Mutations in a minibinder against a Pseudomonadota endonuclease domain-containing protein

The target is an endonuclease domain-containing protein from Pseudomonadota.

Target sequence: MKGQANPALRRHKPQRALRRRSTDAERLLWRHLRGRQLGGMRFRRQHPFLDYVLDFVCLEARLVVELDGGQHLDSTEDAARDARLRAAGFDVLRFWNHEVLGETEAVLTRLHLALAERSDR

Starting binder sequence: QKVFTIAELRAQIKELRRLIATLRRQMKKQKAEGSKDAKKLYRDLAEDIKVLQRMVRKAKRQIKALQ

The predicted pose of the binder on its target:
């Protein structure tokens, strides 16, 4: 119930239907990120950034998390988005959907370490 | 513990202000919609803007300290 998702914010991913359900990987990761469960940090999902919609973001730590399912074959648009995010002071971590589903603890450990590094900023 | 240049800090402020503007446009849409879900999103976006504004203020202080 506490999703920050807004379907109208999905402009960057035009190959998706106007409305589609979150992937299993997205739902699983959100279950662990919501409610400040990871490092006490507030995550948002499906968050706007310019004309893009970010899968997950922690604004306080300036950390964006993107999940890839192999349908992101347009690396040029990803590079431009990442450059704009980095110009604003954000870092981007990417995980494959299968990593989130099959190696969940490793993904969470990687995220926890990233949050700790950024809390020193 | 990265140290940013004045140019990098100015770029951060520019992009953060653009993000704030994007969130304000979304808040306006949610206010017009008025549903229970829209009201919740409106409050979340307002909270996010406050975080972004703090980030802008911090970058400004860092620029002043480097000048």
């Amino acid at each position: 119930m506490k999703g920050q998702a807004n379907p109208a914010l999905r402009r960057h991913k035009p190959q998706r239907a106007l409305r589609r359900r979150s992937t299993d990987a997205e739902r699983l990761l959100w279950r662990h990120l919501r409610g400040r469960q990871l490092g006490g940090m507030r995550f948002r999902r499906q968050h706007p950034f310019l004309d893009y919609v970010l899968d997950f973001v922690c604004l306080e730590a300036r950390l964006v998390v993107e999940l890839d399912g192999g349908q992101h074959l347009d690396s040029t648009e990803d590079a431009a988005r990442d450059a704009r995010l980095r110009a604003a002071g954000f870092d981007v971590l990417r995980f494959w959907n299968h990593e989130v589903l099959g190696e969940t603890e490793a993904v969470l450990t990687r995220l926890h370490l990233a949050l700790a590094e950024r809390s020193d900023r | 513990q990265k140290v940013f240049t004045i140019a990098e800090l100015r770029a951060q402020i520019k992009e953060l202000r653009r993000l704030i503007a994007t969130l304000r446009r979304q808040m306006k849409k949610q206010k017009a919609e008025g549903s229970k879900d829209a009201k919740k999103l409106y409050r979340d976006l307002a909270e996010d803007i406050k975080v972004l504004q703090r980030m802008v203020r911090k970058a400004k202080r860092q620029i002043k300290a480097l000048q």

All structures and outcomes here are computed rather than measured, with each effect judged by comparing predicted interfaces.

1. Problem: The starting binder serves as the parent sequence. What does E47Y, in its second helix, do? Solution: Predicted binding is essentially unchanged, and the parent sequence stays. Binder E47 forms a salt bridge with target R44, whereas tyrosine hydrogen-bonds to target R36 and rests against R42. Elsewhere, binder R18 gains contact with target L50, binder V51 loses target L59 and E60, and binder M55 loses target F90. The gains and losses may roughly cancel.

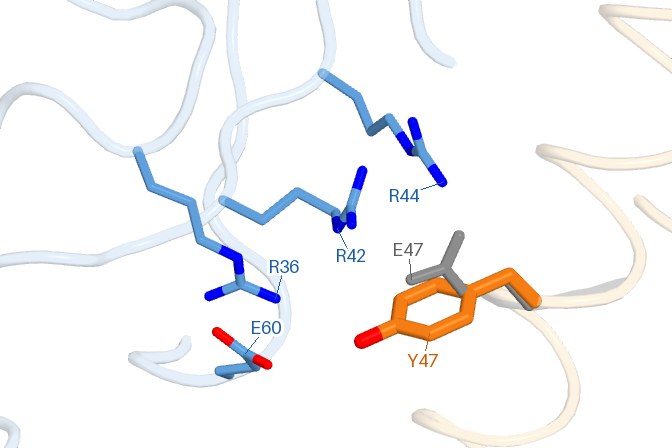
E47Y with target R36, R42, R44 and E60, showing the old side chain in gray, the new one in orange and target residues in blue. In every panel, a dashed line is a polar contact in that particular model; the description keeps to bonds found in a majority of the models.

2. Problem: How does the binder fare with proline at the same position, E47P? Solution: The mutation is predicted to be damaging and is dropped. Proline only grazes target R44, so the salt bridge from position 47 disappears, and binder D44 also loses its packing and salt bridge with that arginine. Since tyrosine is tolerated here, losing the glutamate seems an incomplete explanation. Proline lacks a backbone amide hydrogen and may distort the helix that presents D44.

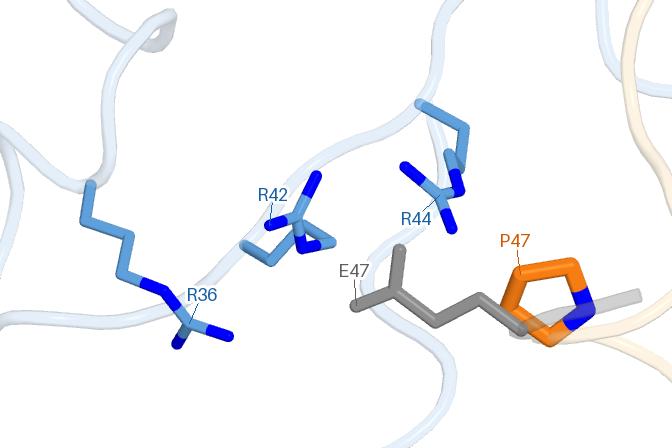
E47P with target R36, R42 and R44.

3. Problem: What follows from pairing T22D in the first helix with K40R in the second? Solution: The pair is predicted to be tolerated, but brings no clear gain and is not kept. Binder T22 only brushes target P48 and L50, while aspartate lies against L50 and hydrogen-bonds to its backbone. Binder K40 has no stable partner, and arginine there sits near the like charge of target R19. Binder Q1 also gains contact with target D120. Repulsion might offset the new hydrogen bond, but neither mutation is tested alone.

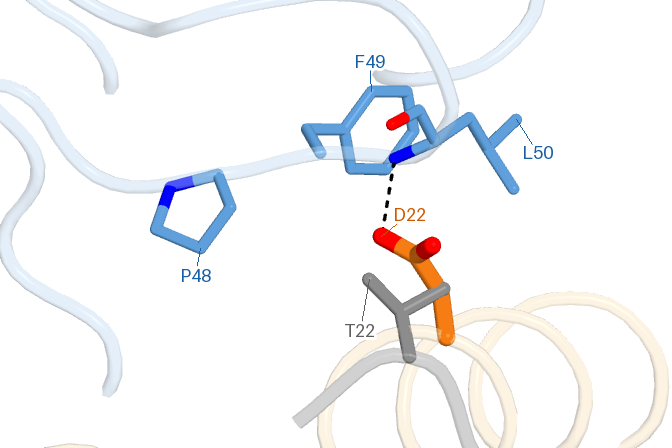
T22D with target P48, F49 and L50.

4. Problem: Q30L replaces a polar side chain in the first helix with a hydrophobic one. What is the effect? Solution: This mutant underperforms in silico, so Q30 remains. Neither glutamine nor leucine makes a lasting contact with the target, and the interface contacts do not explain the loss.

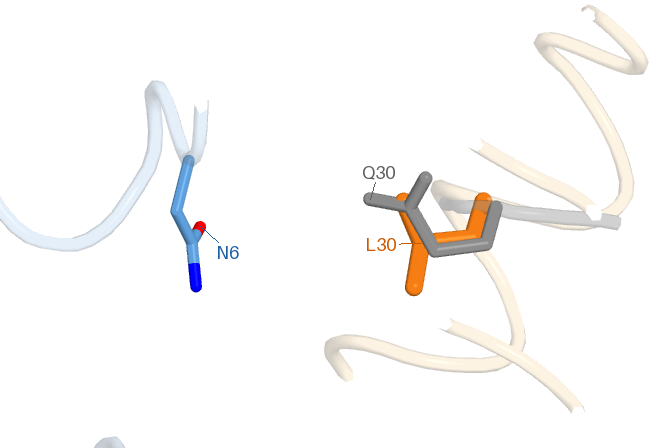
Q30L with target N6.

5. Problem: What happens when D48G removes a side chain from the second helix? Solution: Predicted binding is greatly reduced, and the mutation is discarded. Binder D48 forms a salt bridge with target R44, hydrogen-bonds to target H47, and sits against R44 and L59. The mutant cannot be placed on the target with confidence, so its contacts are unknown. Glycine can supply none of those side-chain interactions, which probably accounts for the loss, and it may also loosen the helix.

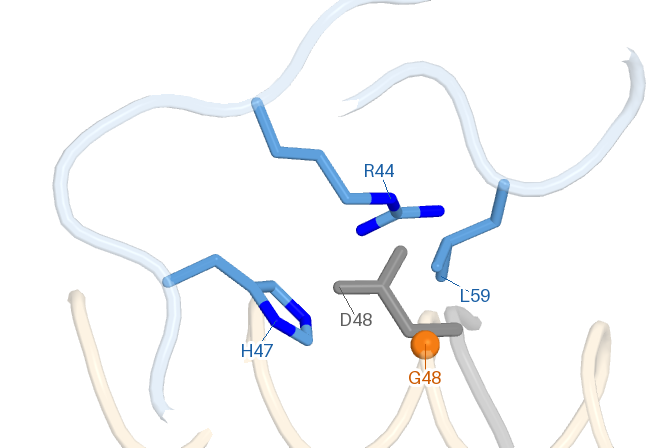
D48G with target R44, H47 and L59.

6. Problem: How does a mutant with L23G in the first helix and E47F in the second compare with the parent sequence? Solution: It underperforms by a wide margin in silico, and neither mutation is retained. Binder L23 normally rests on target H47 and P48, while binder E47 pairs with target R44. No reliable binding arrangement emerges for the mutant. The tolerance of tyrosine at 47 casts suspicion on the missing leucine, but the two effects cannot be separated.

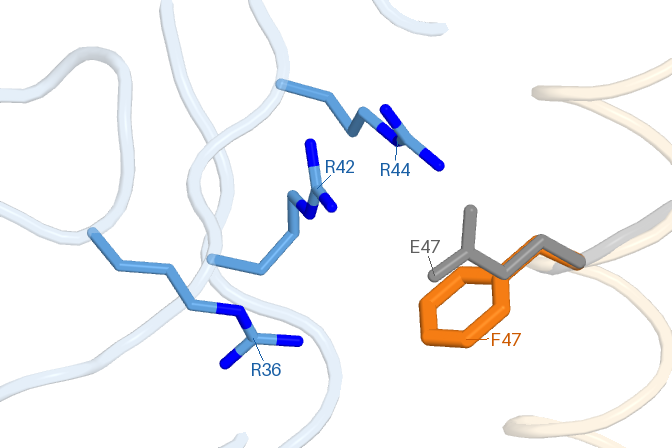
E47F with target R36, R42 and R44, the mutant overlaid on the pose of the parent sequence.

7. Problem: L19M exchanges one hydrophobic residue for another in the first helix. Does it matter? Solution: Predicted binding is improved, and this mutant becomes the parent sequence. Leucine contacts target F49, whereas methionine reaches both F49 and F90. Its longer, unbranched and more flexible side chain plausibly fits this aromatic patch better, covering more nonpolar surface.

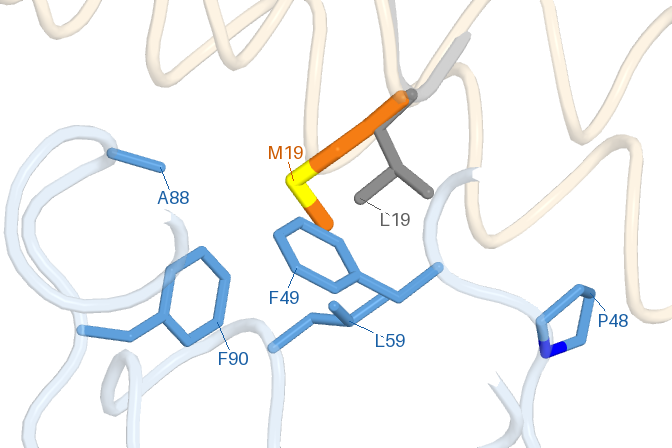
L19M with target P48, F49, L59, A88 and F90.

8. Problem: What is the result of combining F4Y, in a binder loop, with D44E in the second helix? Solution: The combination is predicted to be advantageous, and both mutations join L19M in the parent sequence. Binder F4 has no persistent contact, while tyrosine lightly touches target G89 and R121. Binder E44 keeps the backbone hydrogen bond, packing and salt bridge that aspartate makes with target R44. A salt bridge between binder E47 and target R42 is lost. Glutamate's extra reach or tyrosine's light contacts might help, but neither can be credited separately.

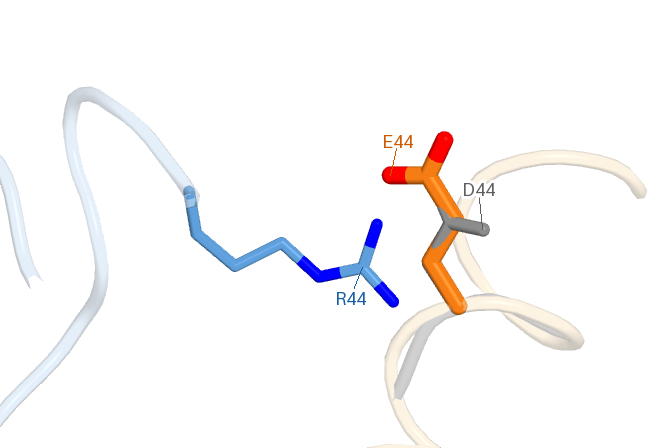
D44E with target R44, the earlier binder overlaid on the mutant's pose.

9. Problem: R18A shortens a side chain in the first helix. How does the mutant perform? Solution: It outperforms the parent sequence in silico and takes its place. Binder R18 holds a positive charge close to target R84, while alanine makes only glancing contact with target L50 and R84. Relief of charge repulsion is the likely benefit, and it apparently outweighs a lost contact between binder Q12 and target G89.

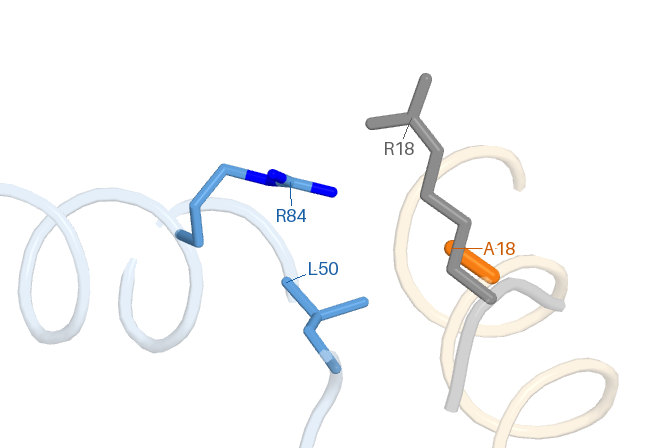
R18A with target L50 and R84.

10. Problem: What does E15Q, one turn earlier in that helix, do? Solution: Predicted binding is reduced, so E15 stays. The binder glutamate lies against target R84, A87 and A88 and forms a salt bridge with R84. Glutamine still meets both alanines but offers the arginine only a hydrogen bond. Because the two side chains are similar in size, the negative charge appears to be what matters.

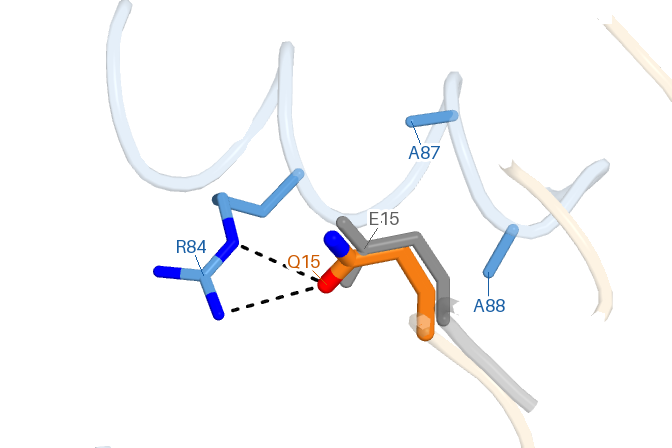
E15Q with target R84, A87 and A88.

11. Problem: D37E lengthens an acidic side chain in the second helix. What changes? Solution: The mutation is predicted to be tolerated, with no clear benefit, and is not adopted. Neither residue engages the target consistently, which fits a neutral result for a swap that preserves charge.

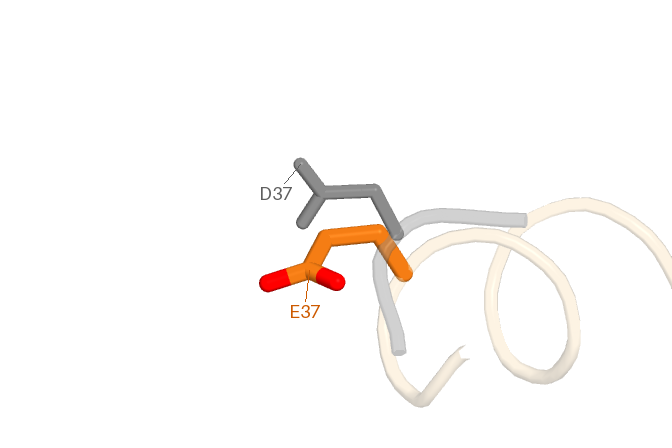
D37E, with no target residue near enough to be drawn.

12. Problem: How does adding a positive charge to the first helix through Q26K affect the design? Solution: Predicted binding is about unchanged, and the parent sequence keeps Q26. Both glutamine and lysine lean on target P48. That contact probably relies on the methylene groups they share, making the chemistry of the tip less important.

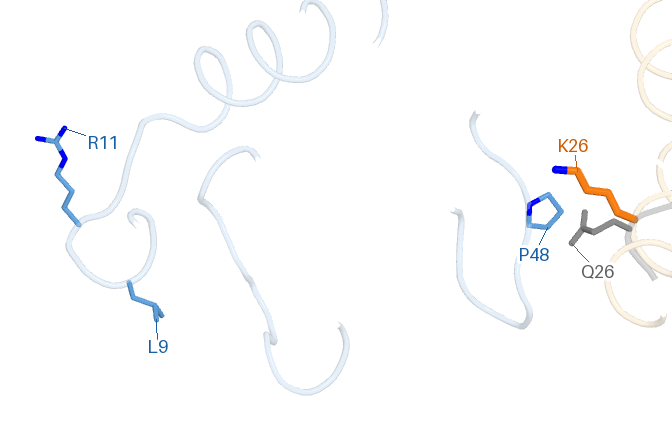
Q26K with target L9, R11 and P48.

13. Problem: What comes of M55H in the second helix? Solution: This mutation is predicted to be advantageous and is carried into the parent sequence. Binder M55 rests against target L59, E60 and R62. Histidine keeps the R62 contact and hydrogen-bonds to the backbone of L59 and E60, while binder Q12 regains contact with target G89. Loops often leave backbone polar groups available, so a ring that can bond to them may suit this site better than a nonpolar chain.

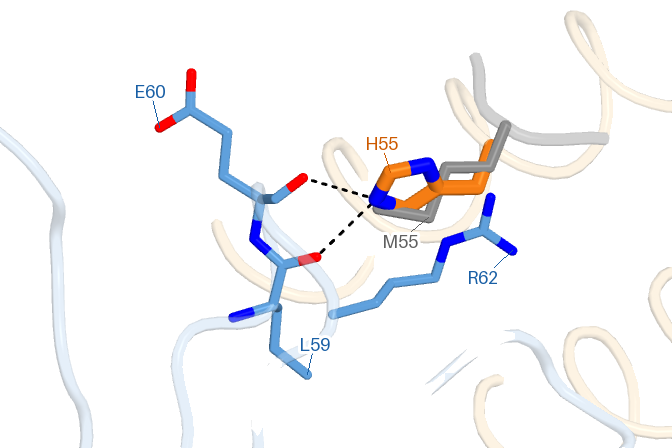
M55H with target L59, E60 and R62.

14. Problem: With H55 now in the binder, what is the effect of D37E? Solution: Predicted binding is again effectively unchanged, and D37 remains. As before, neither aspartate nor glutamate finds a regular partner on the target, so the change farther along the second helix does not seem to give this position a role.

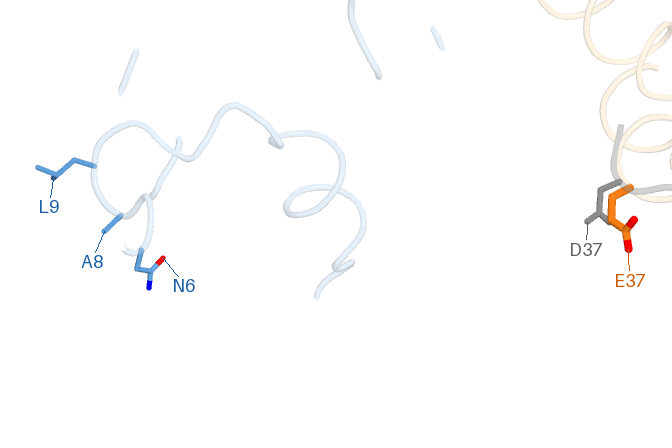
D37E with target N6, A8 and L9.

15. Problem: D48L puts a hydrophobic residue of similar shape in place of an aspartate in the second helix. How does it fare? Solution: It is predicted to be severely damaging and is rejected. The mutant has no trustworthy modelled placement on the target. Leucine could in principle lie against target L59, but it cannot reproduce the salt bridge to target R44 or the hydrogen bond to target H47. Taken with D48G, this suggests that filling the space is not enough.

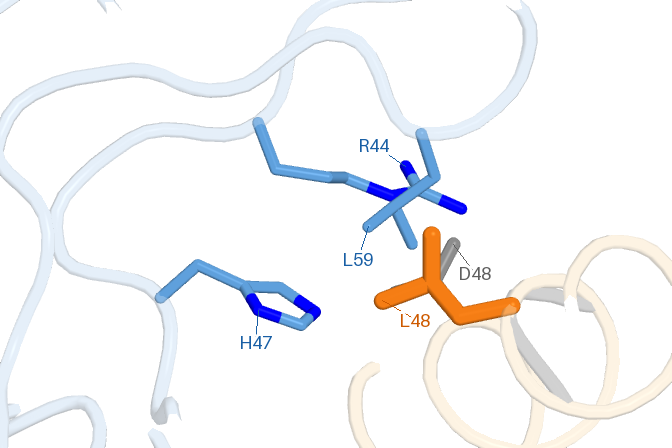
D48L with target R44, H47 and L59, the mutant overlaid on the pose of the parent sequence.

16. Problem: What about the smaller, beta-branched side chain of D48V? Solution: Predicted binding is sharply reduced, and D48 is kept. Here too the position of the binder is uncertain, so no new contacts can be assigned. Glycine, leucine and valine differ in size and helix preference, yet all lack the carboxylate. Losing its interactions with target R44 and H47 is the simplest shared explanation.

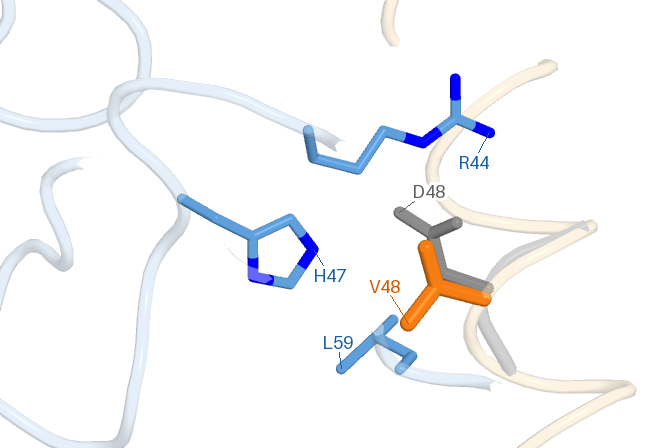
D48V with target R44, H47 and L59, the mutant overlaid on the pose of the parent sequence.

17. Problem: What do E44F and H55R, both in the second helix, do together? Solution: The mutant underperforms heavily in silico, and the parent sequence stands. Binder E44 normally pairs with target R44, and binder H55 bonds to the backbone of target L59 and E60. The mutant yields no dependable model of the complex. Phenylalanine cannot form the salt bridge, and arginine might be repelled by target R62, but either mutation or both could be responsible.

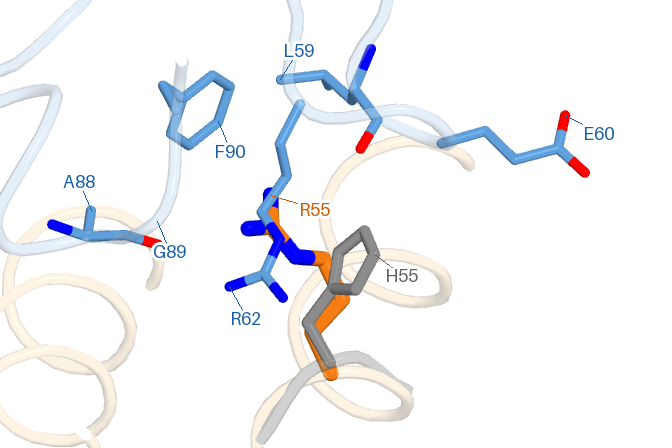
H55R with target L59, E60, R62 and F90 among the residues drawn, the mutant overlaid on the pose of the parent sequence.

The best design of the series carries F4Y, R18A, L19M, D44E and M55H. It far outperforms the starting binder in silico, and its interface is predicted with confidence.

Final binder sequence: QKVYTIAELRAQIKELRAMIATLRRQMKKQKAEGSKDAKKLYRELAEDIKVLQRHVRKAKRQIKALQ

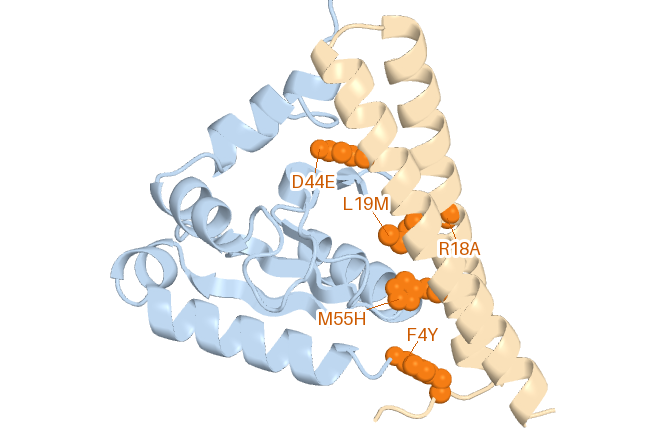
The whole final complex, with the target in pale blue, the binder in pale orange and the side chains that differ from the start as orange spheres.

Against this target, the predictions favor a second helix that surrounds target R44 with acidic side chains at binder positions 44, 47 and 48. D48, which also bonds to target H47, has the strongest support, while position 47 can accept tyrosine. Farther along, binder V51 provides nonpolar contact with target L59 and E60, and histidine is preferred to methionine at 55, probably because it bonds to the backbone of that loop.

On the first helix, the predictions favor methionine at 19 against target F49 and F90, a negative charge at 15 for target R84, and a small neutral residue at 18. Binder L23 covers target H47 and P48, binder T22 meets target L50, and binder Q12 hydrogen-bonds to target R62, although none of these is tested alone. The predictions argue against a positive charge beside target R84, loss of the acid at binder 15 or 48, proline at 47 and, for unclear reasons, leucine at 30. They also strongly disfavor L23G paired with E47F, and E44F paired with H55R.